Mutations in an antibody Fv modelled against YcfA

The target was the putative RNA binding protein YcfA (HicA-like mRNA interferase family) from an unclassified Kribbella, possibly as a single domain. Its site comprised beta strands, a connecting loop and part of a helix. All structures and binding outcomes were predicted, and none was measured.

Target sequence: MICRLCCLVTRLTLVKAREVIRAIQRAGGTQTRQVGSHRRFRVDYTRPDGSPGIVFTTVPDHGGDIPIGTLASIEKALEPALGKGWLRG

Starting Fv: VH: EVQLLESGPELVRLGASVKVSCKASGYIFTDHALYWVKQSHGKSLEWIGYIVTPSGKTSYNQKFKGKATLTVDKSSSTAFMHLNSLTSEDSAVYYCARLNRDDRTGKVESYWGQGTSVTVSS VL: DIVMTQAAPSVPVTPGESVSISCRSSKSLLNKDGKNYLYWFLQRPGQSPQLLIYRASNRYSGVPDRFSGSGSGTAFTLRISKVEAEDVGVYYCMQSYEPPFTFGGGTKLDVK

Structure prediction before any mutation:
């Protein structure tokens, strides 16, 4: 019971901008630009064929929760570098 | 407008070294890797290697390990290729190129410098 | 290394005619994602290479639709319908399936 509740709460805490930013940075992402409340992040990686890859996303840091659709877009944008489900599981 | 402007022609002696520059403009330099390509006169193109501009990580064609060294200067948005111990086989046109692939969409972008002629004289 | 072969070093053509340029690889370029990692470049006299076709059959932005790519595995073709005088140059295939990325020897389009 307690373990299941902790897992559920942990997944719910990734809805705020600061938690998403922290997750990107822990995964090796770097903030490259900020325009107003929008922070741009870059993650570089090496593809299996040895070619270089670089992916980007923008995180809206408005002080509120990030909409689910925006979270999905952020997760999808960095998926080539970080793997499927890297943000939300 | 994306531009890659390479340094001018070089006439160098056997055994010397040369450094070719590639100045990038019209895009964020640290958002893309840069490739270097050799073309000997009347011959095909050979991939030398690439440099990941934000990290400085390099990968070389084994044929060019020890011959070419790739570096970047982020503050000037410029990539460099250093060739050492020059022989007549190093006489060629050298291109820098931004060749990127978006794994999500499959779209590709291709931008090339104008080429730098290097002539190794005896 | 994957050897890329363009058997014809040149192909003569009359403006308005169609032409095909062949490229073969020593190894299949068909990846498990179902895509062939084969590119076509044109190098006009005195110019840098320019991308025409990526992943065997996709036209690069701004490339006229008279250029088309086909083939899979180890055999690929660039077709140019209704050749124009500006199409003169050397056509190179390149594989990006595995490093080192390698080019064919080139096929010169000799527009008469």

Residues were numbered sequentially along each chain. Each trial was compared with the reference, the best design up to that point.

In trial 1, the variant with Y to N at light-chain position 97 was predicted to bind about as well as the reference, and was not kept. Both side chains only grazed target D49, which suggested that the aromatic ring contributed little.

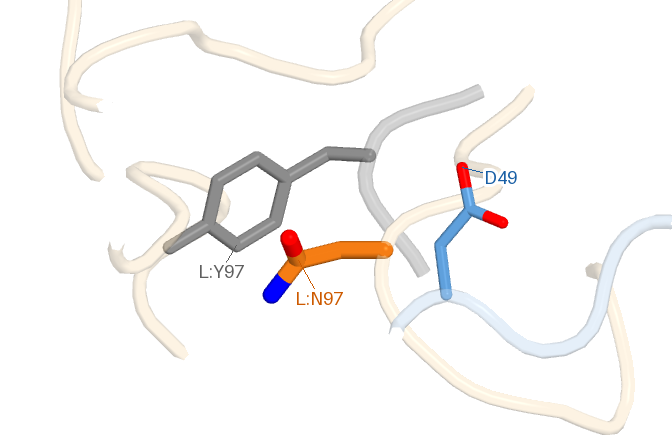
Light-chain Y to N at position 97 near target D49, with the old side chain gray, the new one orange and target residues blue. Only one of the repeated predictions is pictured each time, with dashes for its possible hydrogen bonds; the text counts only contacts that most of the models share.

Once trial 2 introduced D to N at heavy-chain position 31, the modelled interaction was essentially unaltered, and the reference stayed. The neutral amide lost the salt bridge to target R40 but still rested against target F56, so the charge appeared dispensable.

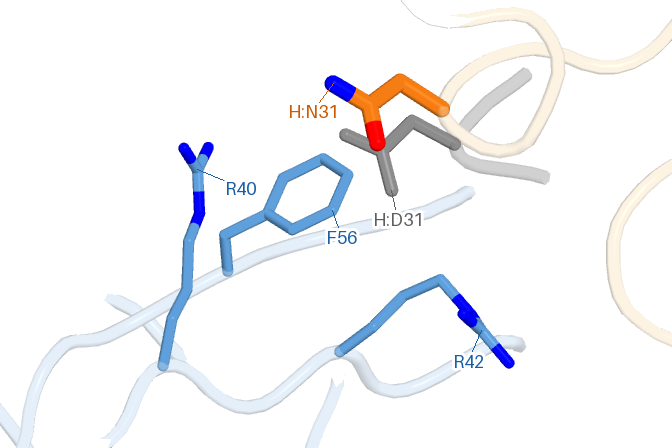
Heavy-chain D to N at position 31, with target R40, R42 and F56.

Trial 3 combined D to L at heavy-chain position 31 with A to I at heavy-chain position 33, and predicted affinity sank far below the reference. The variant could not be placed reliably on the target. Since the charge at 31 had seemed expendable, isoleucine may have crowded target P52, where alanine had fitted, although leucine could also have been responsible.

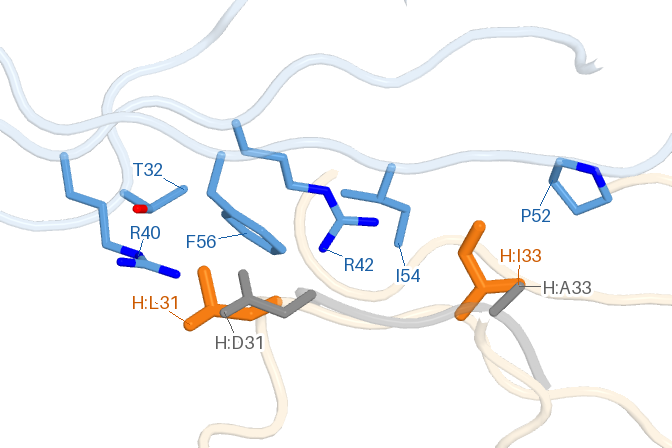
Heavy-chain D to L at position 31 and A to I at position 33, with target R40, P52 and F56.

Following R to H at heavy-chain position 104 and S to F at light-chain position 96 in trial 4, the Fv was predicted to bind much more weakly. The arginine had lain at the edge of target K76, A77 and P80, and the serine had brushed target D49. With no dependable model of the new complex, these light contacts did not explain the loss.

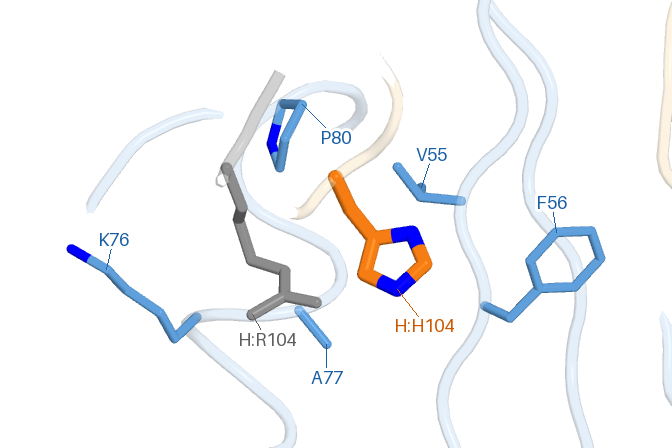
Heavy-chain R to H at position 104, overlaid on the earlier pose, with target K76, A77 and P80.

Given T to S at heavy-chain position 30 and R to Y at heavy-chain position 101 in trial 5, the Fv was expected to bind worse. Position 30 kept its marginal contact with target R42. Tyrosine preserved the packing and backbone hydrogen bond to target R47 but lost the salt bridge to target D49, while heavy-chain D103 stopped packing against R47. These losses plausibly outweighed any relief from separating two arginines, though neither mutation was tested alone.

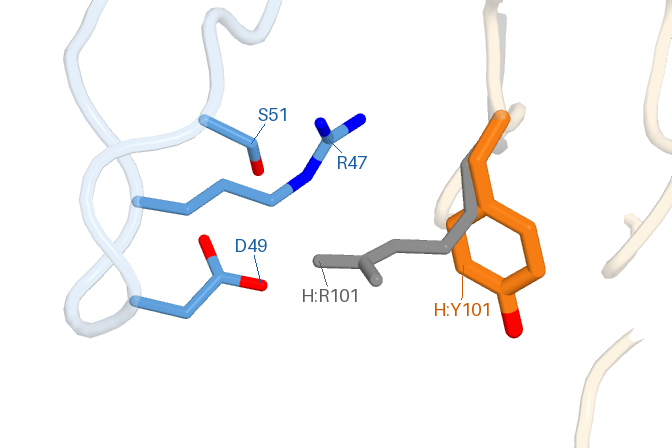
Heavy-chain R to Y at position 101, with target R47, D49 and S51.

The trial 6 variant, with A to Q at heavy-chain position 33 and D to F at heavy-chain position 103, was predicted to bind far less avidly than the reference. Its placement was uncertain. Phenylalanine could reproduce neither the aspartate's salt bridge to target R47 nor its hydrogen bond to target Y45, and glutamine added bulk beside target P52. Either change could have been costly.

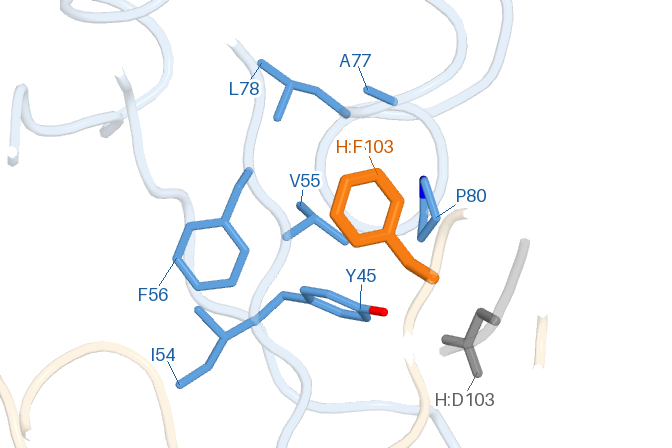
Heavy-chain D to F at position 103, overlaid on the earlier pose, with target Y45, F56 and P80.

Once trial 7 introduced R to G at heavy-chain position 101 and R to P at heavy-chain position 104, the predicted interaction weakened. No convincing binding geometry emerged. Glycine removed the side chain that had paired with target D49, and both substitutions may have reshaped CDR-H3, since glycine loosens a backbone and proline restricts it.

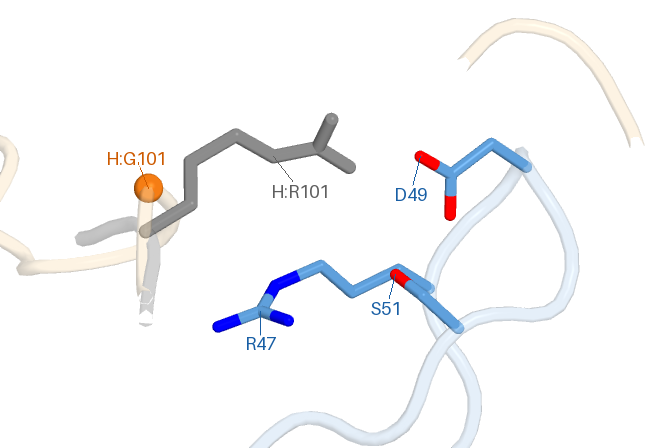
Heavy-chain R to G at position 101, with target R47, D49 and S51.

With Y to L at heavy-chain position 50 in trial 8, computed affinity fell far below the reference. The tyrosine had hydrogen-bonded to the backbone of target G50 and lain against target S51 and P52. The variant had no reliable pose, probably because leucine offered neither a hydroxyl nor a flat ring.

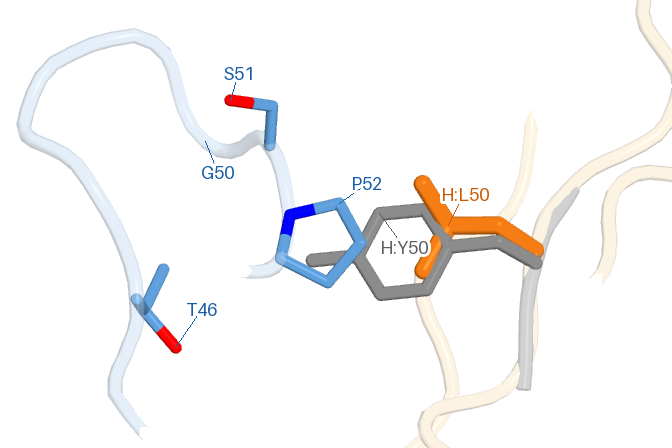
Heavy-chain Y to L at position 50, overlaid on the earlier pose, with target G50, S51 and P52.

Following H to F at heavy-chain position 32 and Y to Q at light-chain position 97 in trial 9, the Fv was predicted to bind more weakly. Before and after, these positions only skimmed target I54 and D49, respectively, so the contacts left the decline unexplained. The starting design remained the reference.

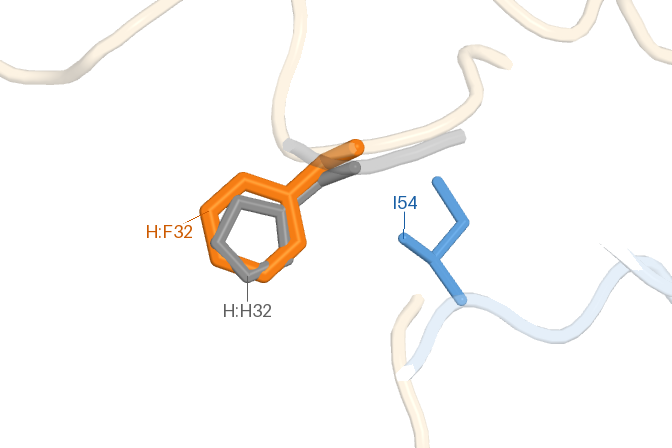
Heavy-chain H to F at position 32, with target I54.

Given P to F at heavy-chain position 54 in trial 10, the Fv was expected to bind better, and it became the reference. Proline had packed against target R42 and I54, whereas phenylalanine reached target T30 and T32 as well as R42. The larger ring probably covered this strand surface more fully. Heavy-chain T30 also gained a backbone hydrogen bond to target R42, heavy-chain R104 settled against target P80, and light-chain F101 met target D49.

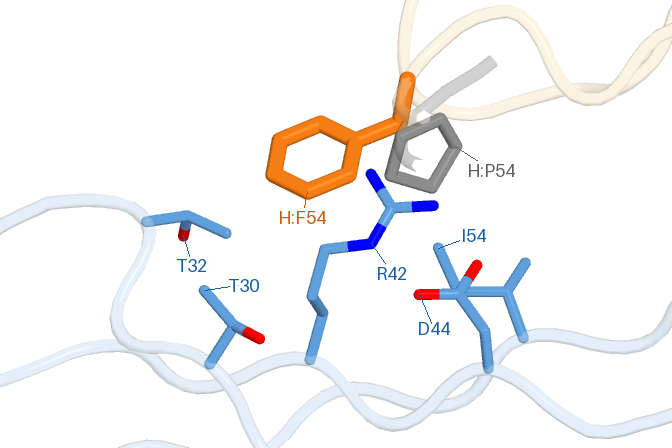
Heavy-chain P to F at position 54, with target T30, T32, R42 and I54.

The trial 11 variant, with D to Y at heavy-chain position 103, was predicted to bind much less avidly than the reference and was dropped. Tyrosine abandoned target Y45, R47 and P80, instead hydrogen-bonding to target R40 and packing against F56. Heavy-chain D31 switched from target R40 to R42 and lost F56, and heavy-chain F54 lost target T32. Consistent with trial 6, a ring seemed a poor substitute for a small acid beside R47.

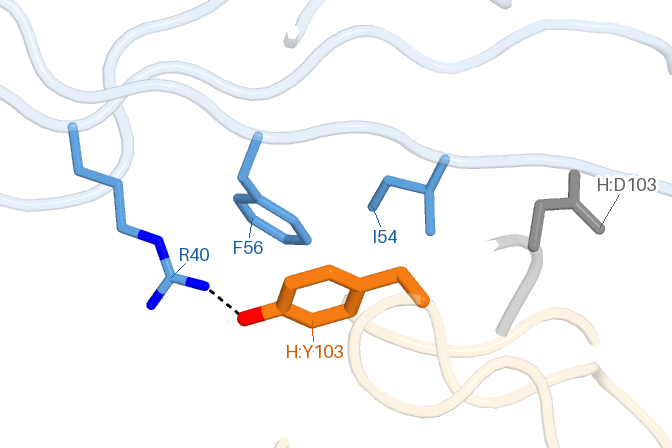
Heavy-chain D to Y at position 103, with the earlier binder overlaid on the new pose and target R40, I54 and F56 drawn.

Once trial 12 introduced V to I at heavy-chain position 52, the modelled interaction persisted at about the same strength, and the reference was unchanged. Valine had only grazed target D44 and P52 in the reference, while isoleucine packed against P52. The loss of a hydrogen bond from heavy-chain K57 to target T46 may have offset that gain.

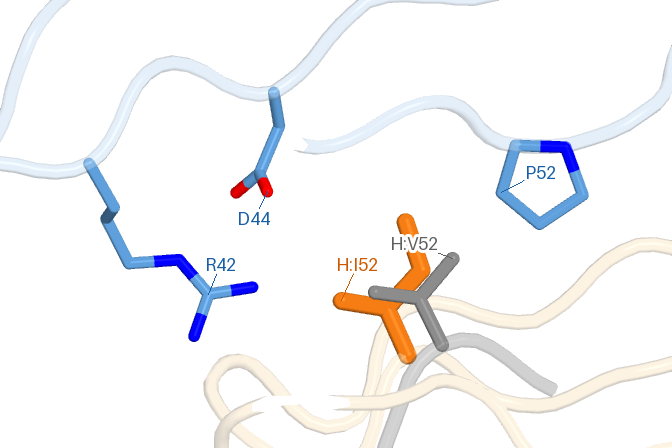
Heavy-chain V to I at position 52, with target R42, D44 and P52.

With N to D at heavy-chain position 100 in trial 13, predicted affinity rose above the reference, and the mutation was carried forward. Neither residue touched the target consistently, so direct contacts gave no explanation. The added charge might have steadied CDR-H3 or complemented the arginine-rich site from a distance.

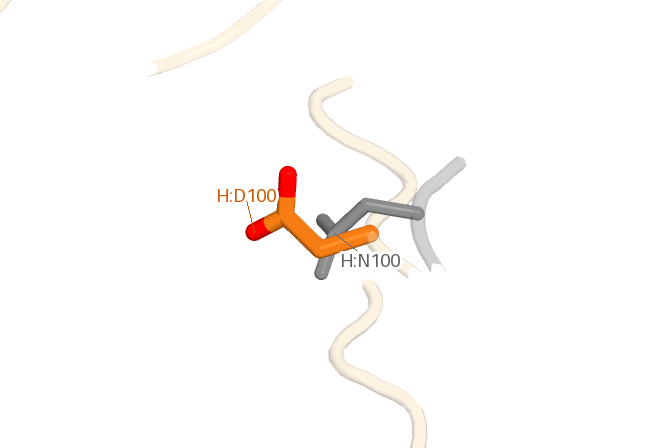
Heavy-chain N to D at position 100, with no target residue near enough to be drawn.

Following Y to L at light-chain position 97 in trial 14, the Fv was predicted to bind about as strongly as before, and the mutation was not retained. Like tyrosine and asparagine, leucine made only glancing contact with target D49.

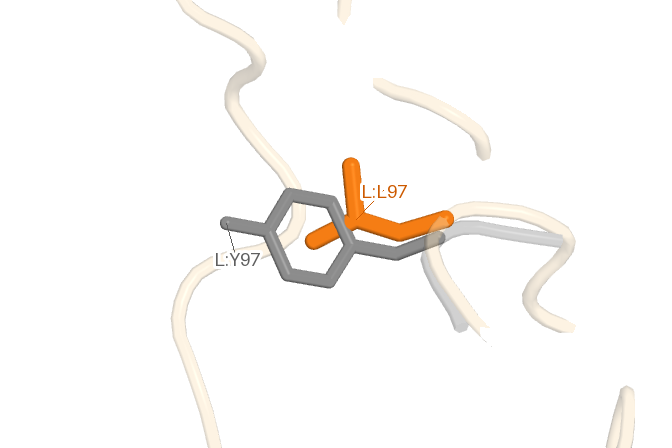
Light-chain Y to L at position 97, with no target residue in view.

Given V to I at heavy-chain position 52 and F to Q at light-chain position 101 in trial 15, the Fv was expected to bind better, and both were kept. Isoleucine again packed against target P52, and heavy-chain K57 again lost its bond to target T46. Glutamine traded the ring's packing on target D49 and S51 for a hydrogen bond to the D49 backbone, and light-chain S96 gained a hydrogen bond to D49. Trial 12 pointed to glutamine as the likelier contributor, but it was never tested alone.

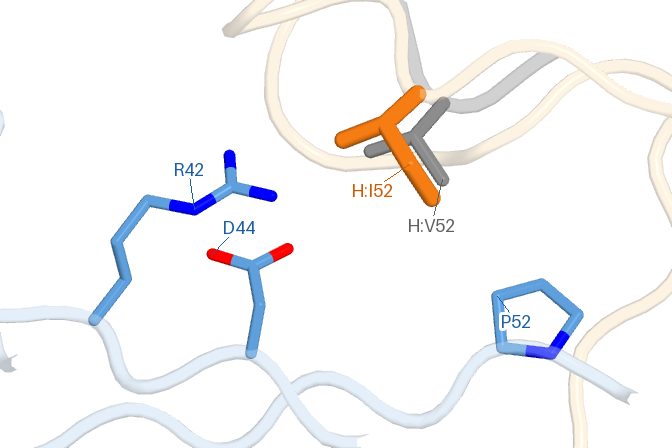
Heavy-chain V to I at position 52, with target R42, D44 and P52.

This last variant was the best overall, with a confidently modelled interface and far better predicted binding than the starting design. It carried heavy-chain I52, F54 and D100 and light-chain Q101.

Final Fv: VH: EVQLLESGPELVRLGASVKVSCKASGYIFTDHALYWVKQSHGKSLEWIGYIITFSGKTSYNQKFKGKATLTVDKSSSTAFMHLNSLTSEDSAVYYCARLDRDDRTGKVESYWGQGTSVTVSS VL: DIVMTQAAPSVPVTPGESVSISCRSSKSLLNKDGKNYLYWFLQRPGQSPQLLIYRASNRYSGVPDRFSGSGSGTAFTLRISKVEAEDVGVYYCMQSYEPPQTFGGGTKLDVK

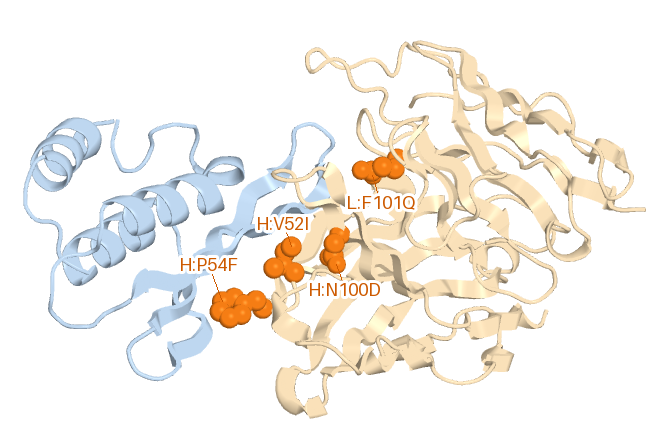
The final complex, with the target pale blue, the binder pale orange and side chains that differ from the start shown as orange spheres.

Overall, the predictions favored polar partners around the target's R47 to S51 segment: an acid at heavy-chain 103 for target R47 and Y45, arginine at heavy-chain 101 for target D49, and hydrogen-bonding groups at light-chain 96 and 101. They also favored tyrosine at heavy-chain 50 against target G50 to P52, an aromatic ring at heavy-chain 54 over target T30, T32 and R42, and aspartate at heavy-chain 100. Light-chain 97 and the charge at heavy-chain 31 mattered little in single mutations. The clearest changes to avoid were leucine at heavy-chain 50 and an aromatic ring at heavy-chain 103. Enlarging heavy-chain A33, replacing heavy-chain R101 or R104, and placing phenylalanine at heavy-chain 32 or light-chain 96 were also disfavored, though only in paired mutations.